# A minibinder against an actinomycete RNA polymerase sigma subunit

## The starting design and how it sits

The starting design is a 91-residue minibinder that lays its second and fourth helices against a sigma subunit of RNA polymerase from Actinomycetes.

Target sequence: MDEAVLVMQARDGDQRAFADLVNGHRNQIWAVCLQICGNQHDAEDALQATLLAAWRNLDKFRGEARFSTWMHRIAANNALALIRKRKANTTLTDFSDPEAPVTLDADDSAPRFDEQIALRDQLREALQQLSDDIREAVVLREFGDFSYADIAEHQGVGVQTVKSRLNRGRTQLAQYLRAHTTVES

Starting binder sequence: SKTKKQKMAERIKAVLDSDDPESKLVKEILLSIYARYAKSKGIVSSSSVSLSSLSSYISKLADDDDIDEKSYQFLQILAQIIRILLRPPPQ

All structures and binding effects here are computed, and none is measured.

On binder helix 2, L25 and I29 rest against the target's A174 and R178, while I33 meets target L119 and R36 pairs with target E115. Binder helix 4 runs from the target's Q116, past R120 and L123, to E142 and the stretch from R170 to A174. The binder's tail passes target R141 and D145. Each mutant makes one change to the best design so far and is compared with that design.

## The hydrophobic contacts and their rim

The first mutant is I84F. The binder's I84, on helix 4, packs against target L123 and E142, and its backbone hydrogen-bonds to R170. This mutant is predicted to bind worse. No reliable pose emerges, so the ring's contacts are unknown, but it may be too bulky for the space isoleucine fills.

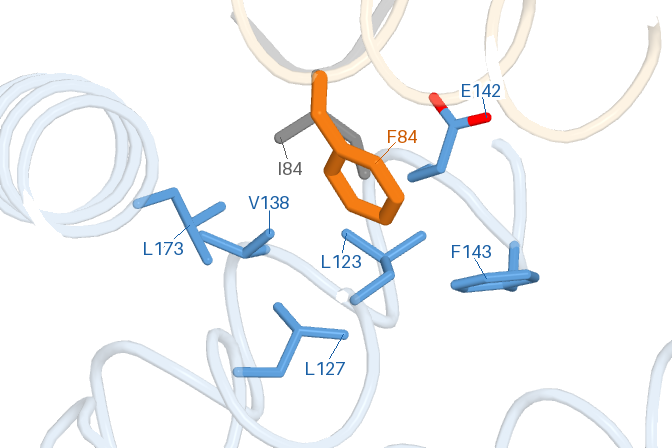
I84F, with the old side chain in gray, the new one in orange and target residues, including L123, E142 and F143, in blue. The close-ups each come from a single predicted structure, whose polar contacts are dashed; the discussion ignores those that don't recur across predictions.

R36M replaces the helix 2 arginine that forms a salt bridge with target E115 and a hydrogen bond with Q122. Predicted binding is about the same, and R36 stays. Methionine gives up the polar bonds and simply lies against Q122, which suggests that packing can stand in for them here.

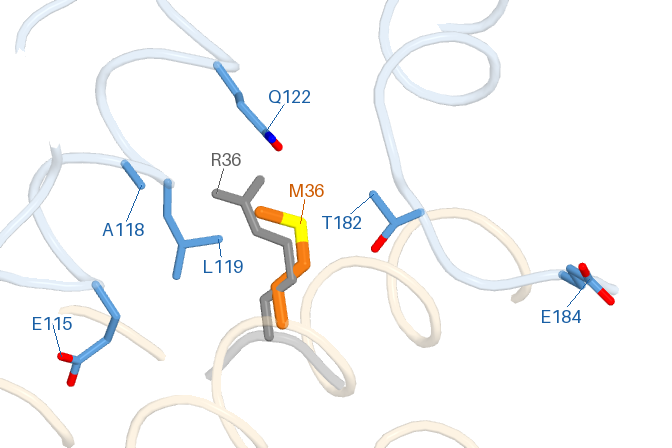
R36M beside target E115, L119 and Q122.

The binder's L25, early in helix 2, leans on target A174 and R178. Enlarging it with L25F is computed to be strongly unfavorable. The complex cannot be modelled with confidence; one possibility is that a rigid ring finds too little room against this target helix.

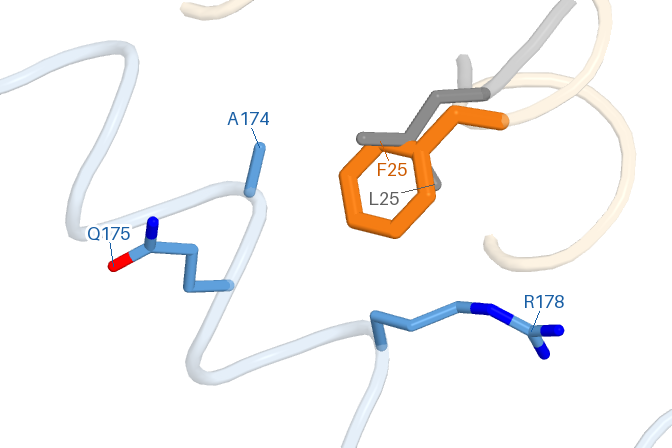
L25F with target A174, Q175 and R178.

L85V shortens a helix 4 leucine that touches target R170, L173 and A174. The mutant is predicted to bind much worse, and its placement is uncertain. Valine probably cannot reach as far into this patch, and its branching near the backbone is less suited to a helix.

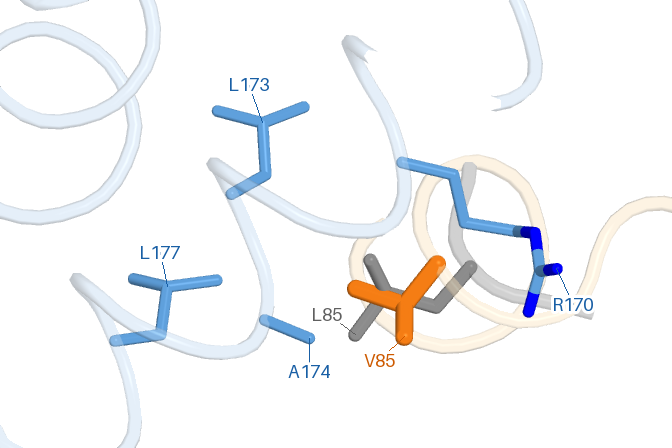
L85V facing target R170, L173, A174 and L177.

Midway along helix 4, the binder's I77 sits against target L119 and R120. The change I77F is computed to be favorable and is carried forward. Phenylalanine keeps those partners and also reaches L123, although binder Q73 stops packing against R120. The larger nonpolar surface likely covers the target's leucines more fully.

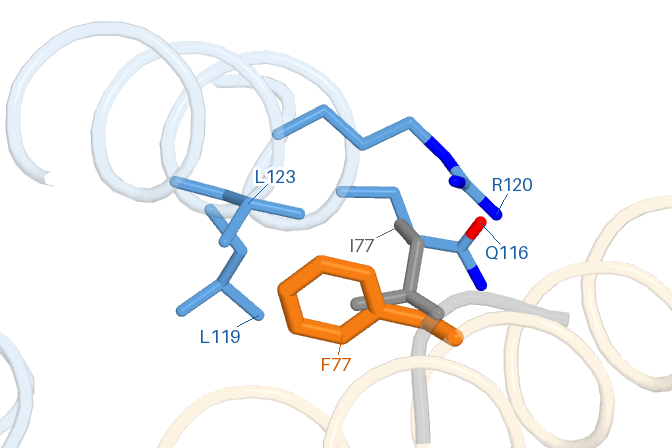
I77F among target Q116, L119, R120 and L123.

## The polar contacts of helix 4

In the best design so far, the binder's Q73 hydrogen-bonds to target R120 through its backbone. Q73S is computed to be roughly neutral and is not adopted. Serine makes the same bond, as one might expect of a contact that does not use the side chain.

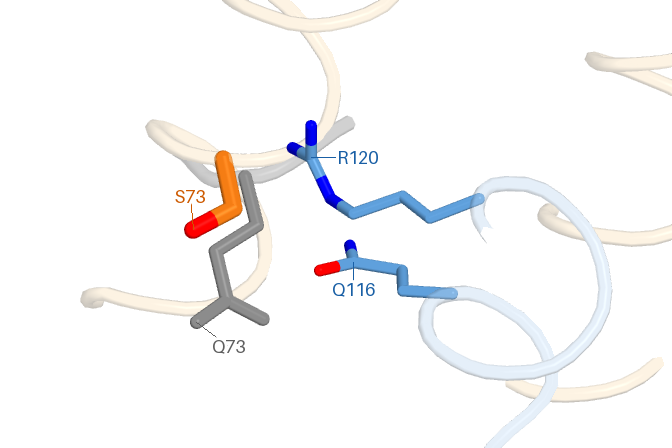
Q73S near target Q116 and R120.

R83Y puts an aromatic residue where the binder's arginine packs against target E142 and forms a salt bridge with it. Predicted binding is much worse. There is no dependable structure to inspect, but tyrosine lacks a positive charge, and losing the pairing with E142 is a plausible cause.

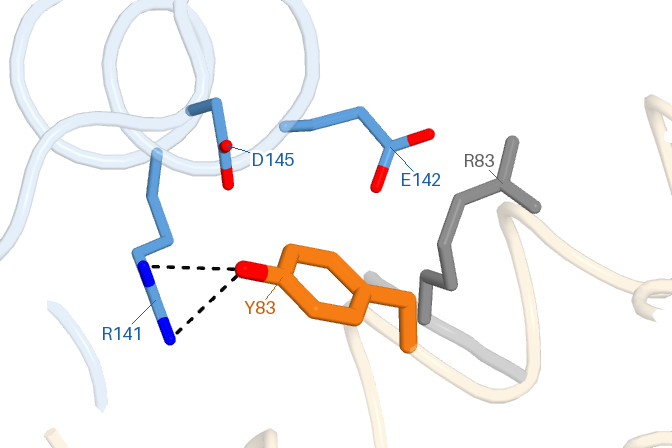
R83Y with target R141, E142 and D145.

## The target's last helix and the binder's tail

The binder's I29, on helix 2, nestles against target A174, L177 and R178. Making it acidic with I29E is computed to be very unfavorable, and the mutant finds no convincing pose. Although R178 offers an opposite charge, pressing a carboxylate against alanine and leucine probably costs more than any pairing returns.

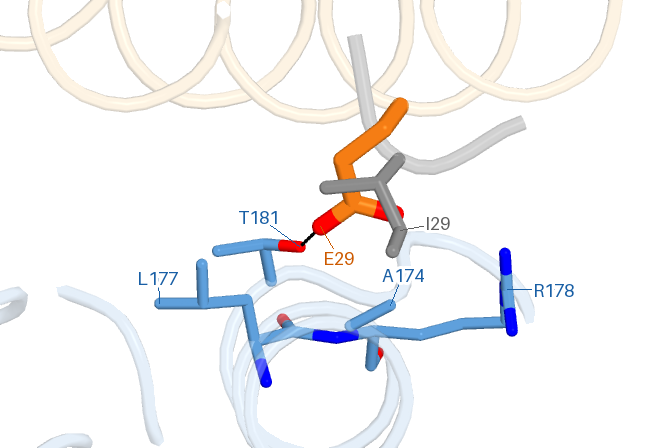
I29E opposite target A174, L177, R178 and T181.

Back at binder position 25, L25T replaces the leucine on target A174 and R178 with a smaller, polar residue. This mutant is predicted to bind better and becomes the best design so far. Threonine leaves A174 but packs against R178 and hydrogen-bonds to it. Together with L25F, this suggests that a compact side chain suits the spot better than a large hydrophobic one.

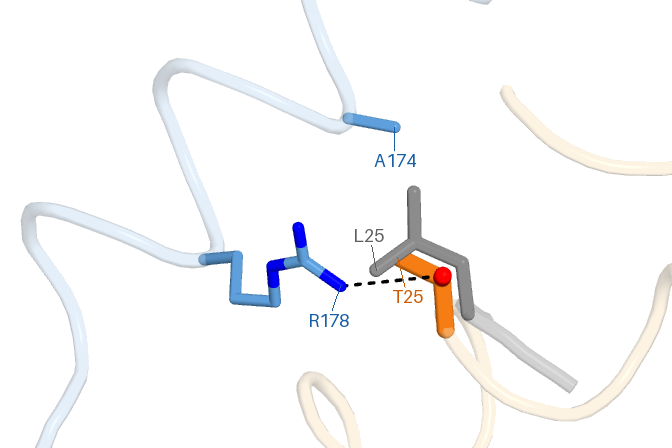
L25T next to target A174 and R178.

P89E changes a proline in the binder's tail that has no lasting contact with the target. The change is computed to be unfavorable. Glutamate only grazes target Y148, while binder T25 loses its hydrogen bond to R178, and binder R36 loses its salt bridge to E115 and its packing on V183. Removing proline's rigidity may shift how the binder sits, though the link to such distant losses is unclear.

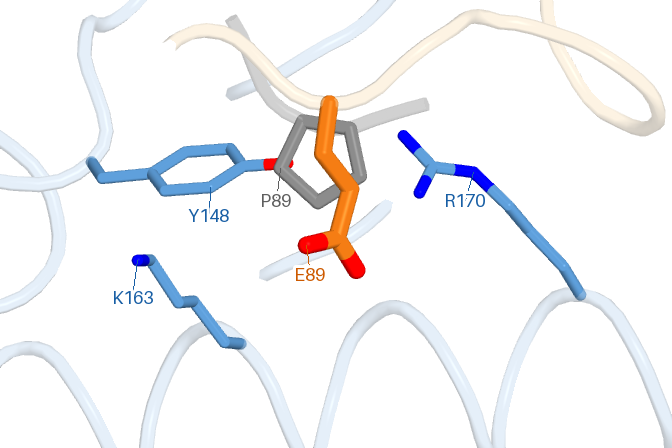
P89E with target Y148, K163 and R170.

T25D substitutes aspartate for the binder threonine that packs against and hydrogen-bonds to target R178. The mutant is predicted to bind far worse. Aspartate scarcely reaches R178 and makes no salt bridge. Small size is evidently not enough; the position seems to prefer an uncharged residue with some nonpolar surface.

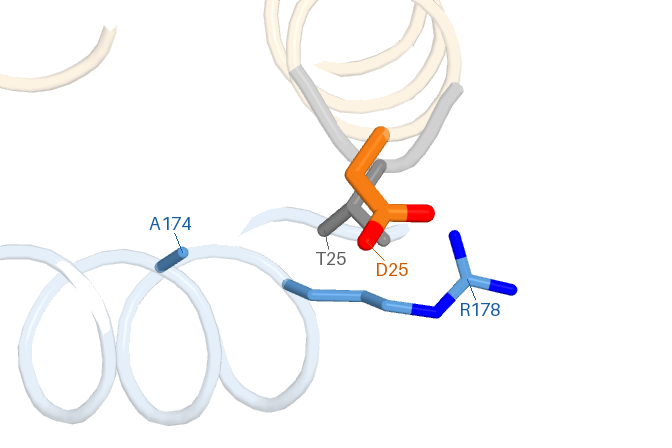
T25D beside target A174 and R178.

The tail's P90 lay against target R141 at the start, but has no consistent partner in the best design so far. With P90I, predicted binding is worse. Isoleucine finds no stable target contact either, so the contacts do not explain the result.

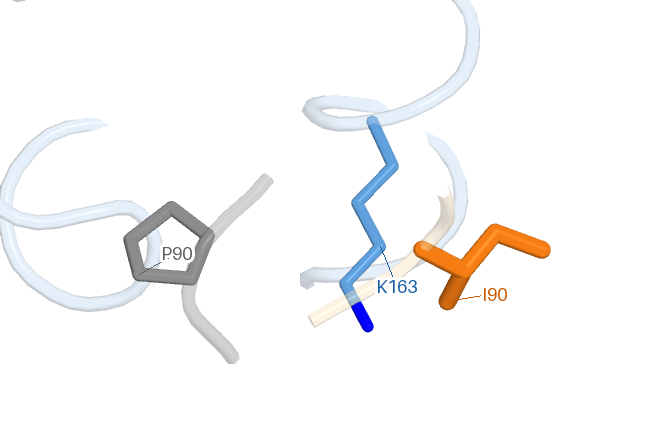
P90I near target K163, with the old binder superimposed on the new pose.

## Helix 4 from Q116 to E142

Near the start of helix 4, the binder's K70 now meets target Q116 through a backbone hydrogen bond. K70S is predicted to bind better and is kept. Serine retains that bond and adds one from its side chain, and the backbone of binder F74 also engages Q116. A short side chain probably lets the helix settle closer. Meanwhile, binder T25 loses both its bond to R178 and its packing there, so those contacts appear dispensable.

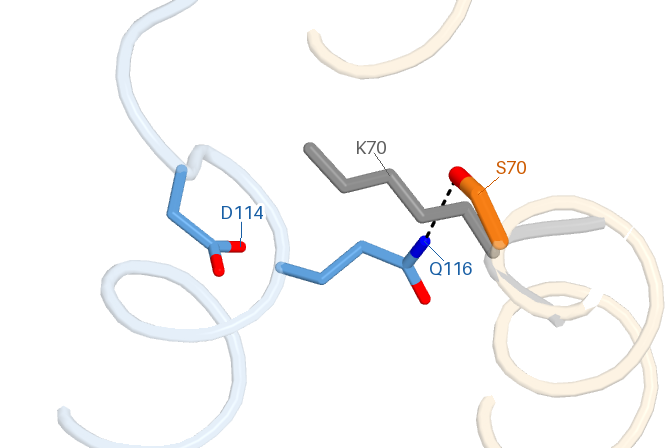
K70S with target D114 and Q116.

F77Y adds a hydroxyl to the binder ring that covers target L119, R120 and L123. This is computed to be unfavorable. Tyrosine stays on the leucines and hydrogen-bonds to the backbone of L119, but leaves R120. Binder R36 also loses its hold on L119 and Q122, and binder S70 its side-chain bond to Q116. Accommodating the hydroxyl seems to disturb more than its new bond repays.

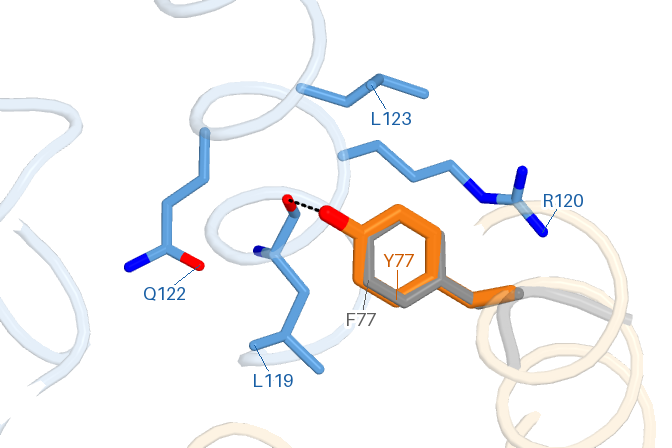
F77Y against target L119, R120, Q122 and L123.

The binder's S70 holds target Q116 through both backbone and side chain, and S70W exchanges it for tryptophan. The mutant is predicted to bind worse. Tryptophan merely brushes Q116. Binder Y37 and F74 lose that residue too, and binder Q73 loses its bond to R120, although T25 regains its packing on R178. As with lysine, a big side chain may hold this end of the helix away from the target.

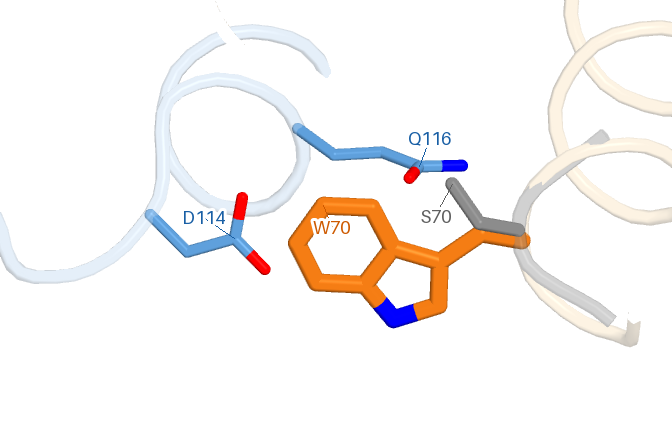
S70W beside target D114 and Q116.

R83Q offers a neutral, polar replacement for the binder arginine paired with target E142. The change is computed to be highly unfavorable. Glutamine hardly contacts E142, and binder R87 takes up the salt bridge while coming close to the like-charged target R141. On helix 2, I33 and R36 come off target L119, and R36 loses its bridge to E115. Since tyrosine also fares badly, position 83 probably needs arginine's charge and reach.

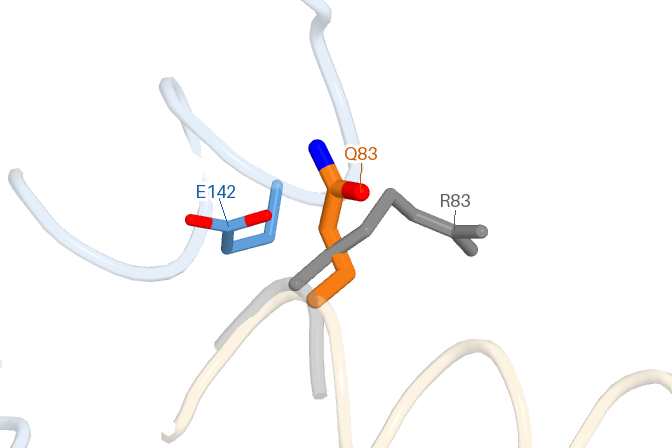
R83Q facing target E142.

## Helix 2 and the target's terminal loop

A35Q lengthens a binder alanine that touches target V183. The mutant is predicted to bind about equally well, and alanine is retained. Glutamine rests on the same valine and gains nothing else, suggesting that this edge has room to spare.

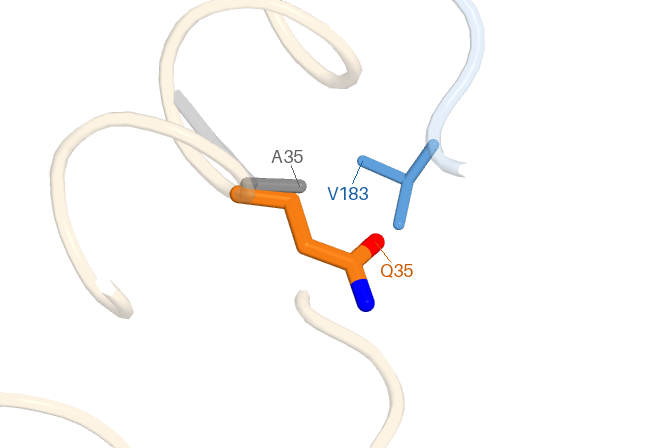
A35Q alongside target V183.

The binder's S32 packs against target T181, and S32H puts an imidazole ring in its place. Predicted binding becomes much worse. Histidine still touches T181, while far away binder S70 loses its side-chain bond to Q116. The ring may nudge the binder out of position, but the contacts only partly account for so large an effect.

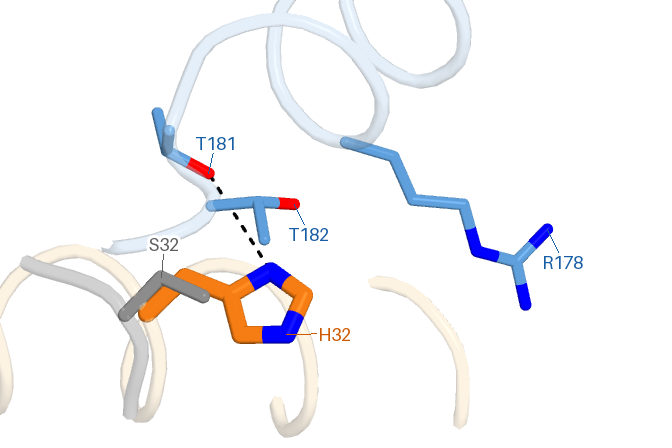
S32H with target R178, T181 and T182.

## The final interface

The best design overall carries L25T, K70S and I77F. It is predicted to bind far better than the starting design, and its interface is modelled with confidence.

Final binder sequence: SKTKKQKMAERIKAVLDSDDPESKTVKEILLSIYARYAKSKGIVSSSSVSLSSLSSYISKLADDDDIDESSYQFLQFLAQIIRILLRPPPQ

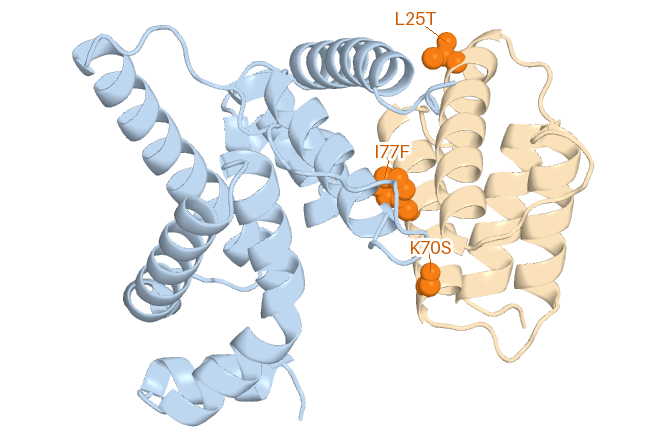
The whole final complex, with the target in pale blue, the binder in pale orange and the side chains that differ from the start as orange spheres.

## What this target wants from a binder

The predictions favor nonpolar side chains of well-matched size at the center. Phenylalanine at binder position 77 covers target L119, R120 and L123, with binder I33 and I81 also on those leucines. Binder I29 and L85 cover the target's L173, A174 and L177 between them, and binder I84 fits against L123 and E142. Avoid a charge at 29, a ring at 84, a shorter branched residue at 85 and a hydroxyl on the ring at 77.

Among the polar contacts, the predictions favor keeping arginine at binder position 83 against target E142, and serine at 70 for close hydrogen bonding to target Q116. They also favor compact, uncharged residues on helix 2: serine over histidine at 32, and threonine over leucine, phenylalanine or aspartate at 25, even though T25 has no steady target contact in the final model.

Binder positions 35, 36 and 73 each tolerate the one alternative tried, without predicted gain. The tail prolines at 89 and 90 are best left in place, since replacing either is computed to be unfavorable despite their lack of steady contact with the target.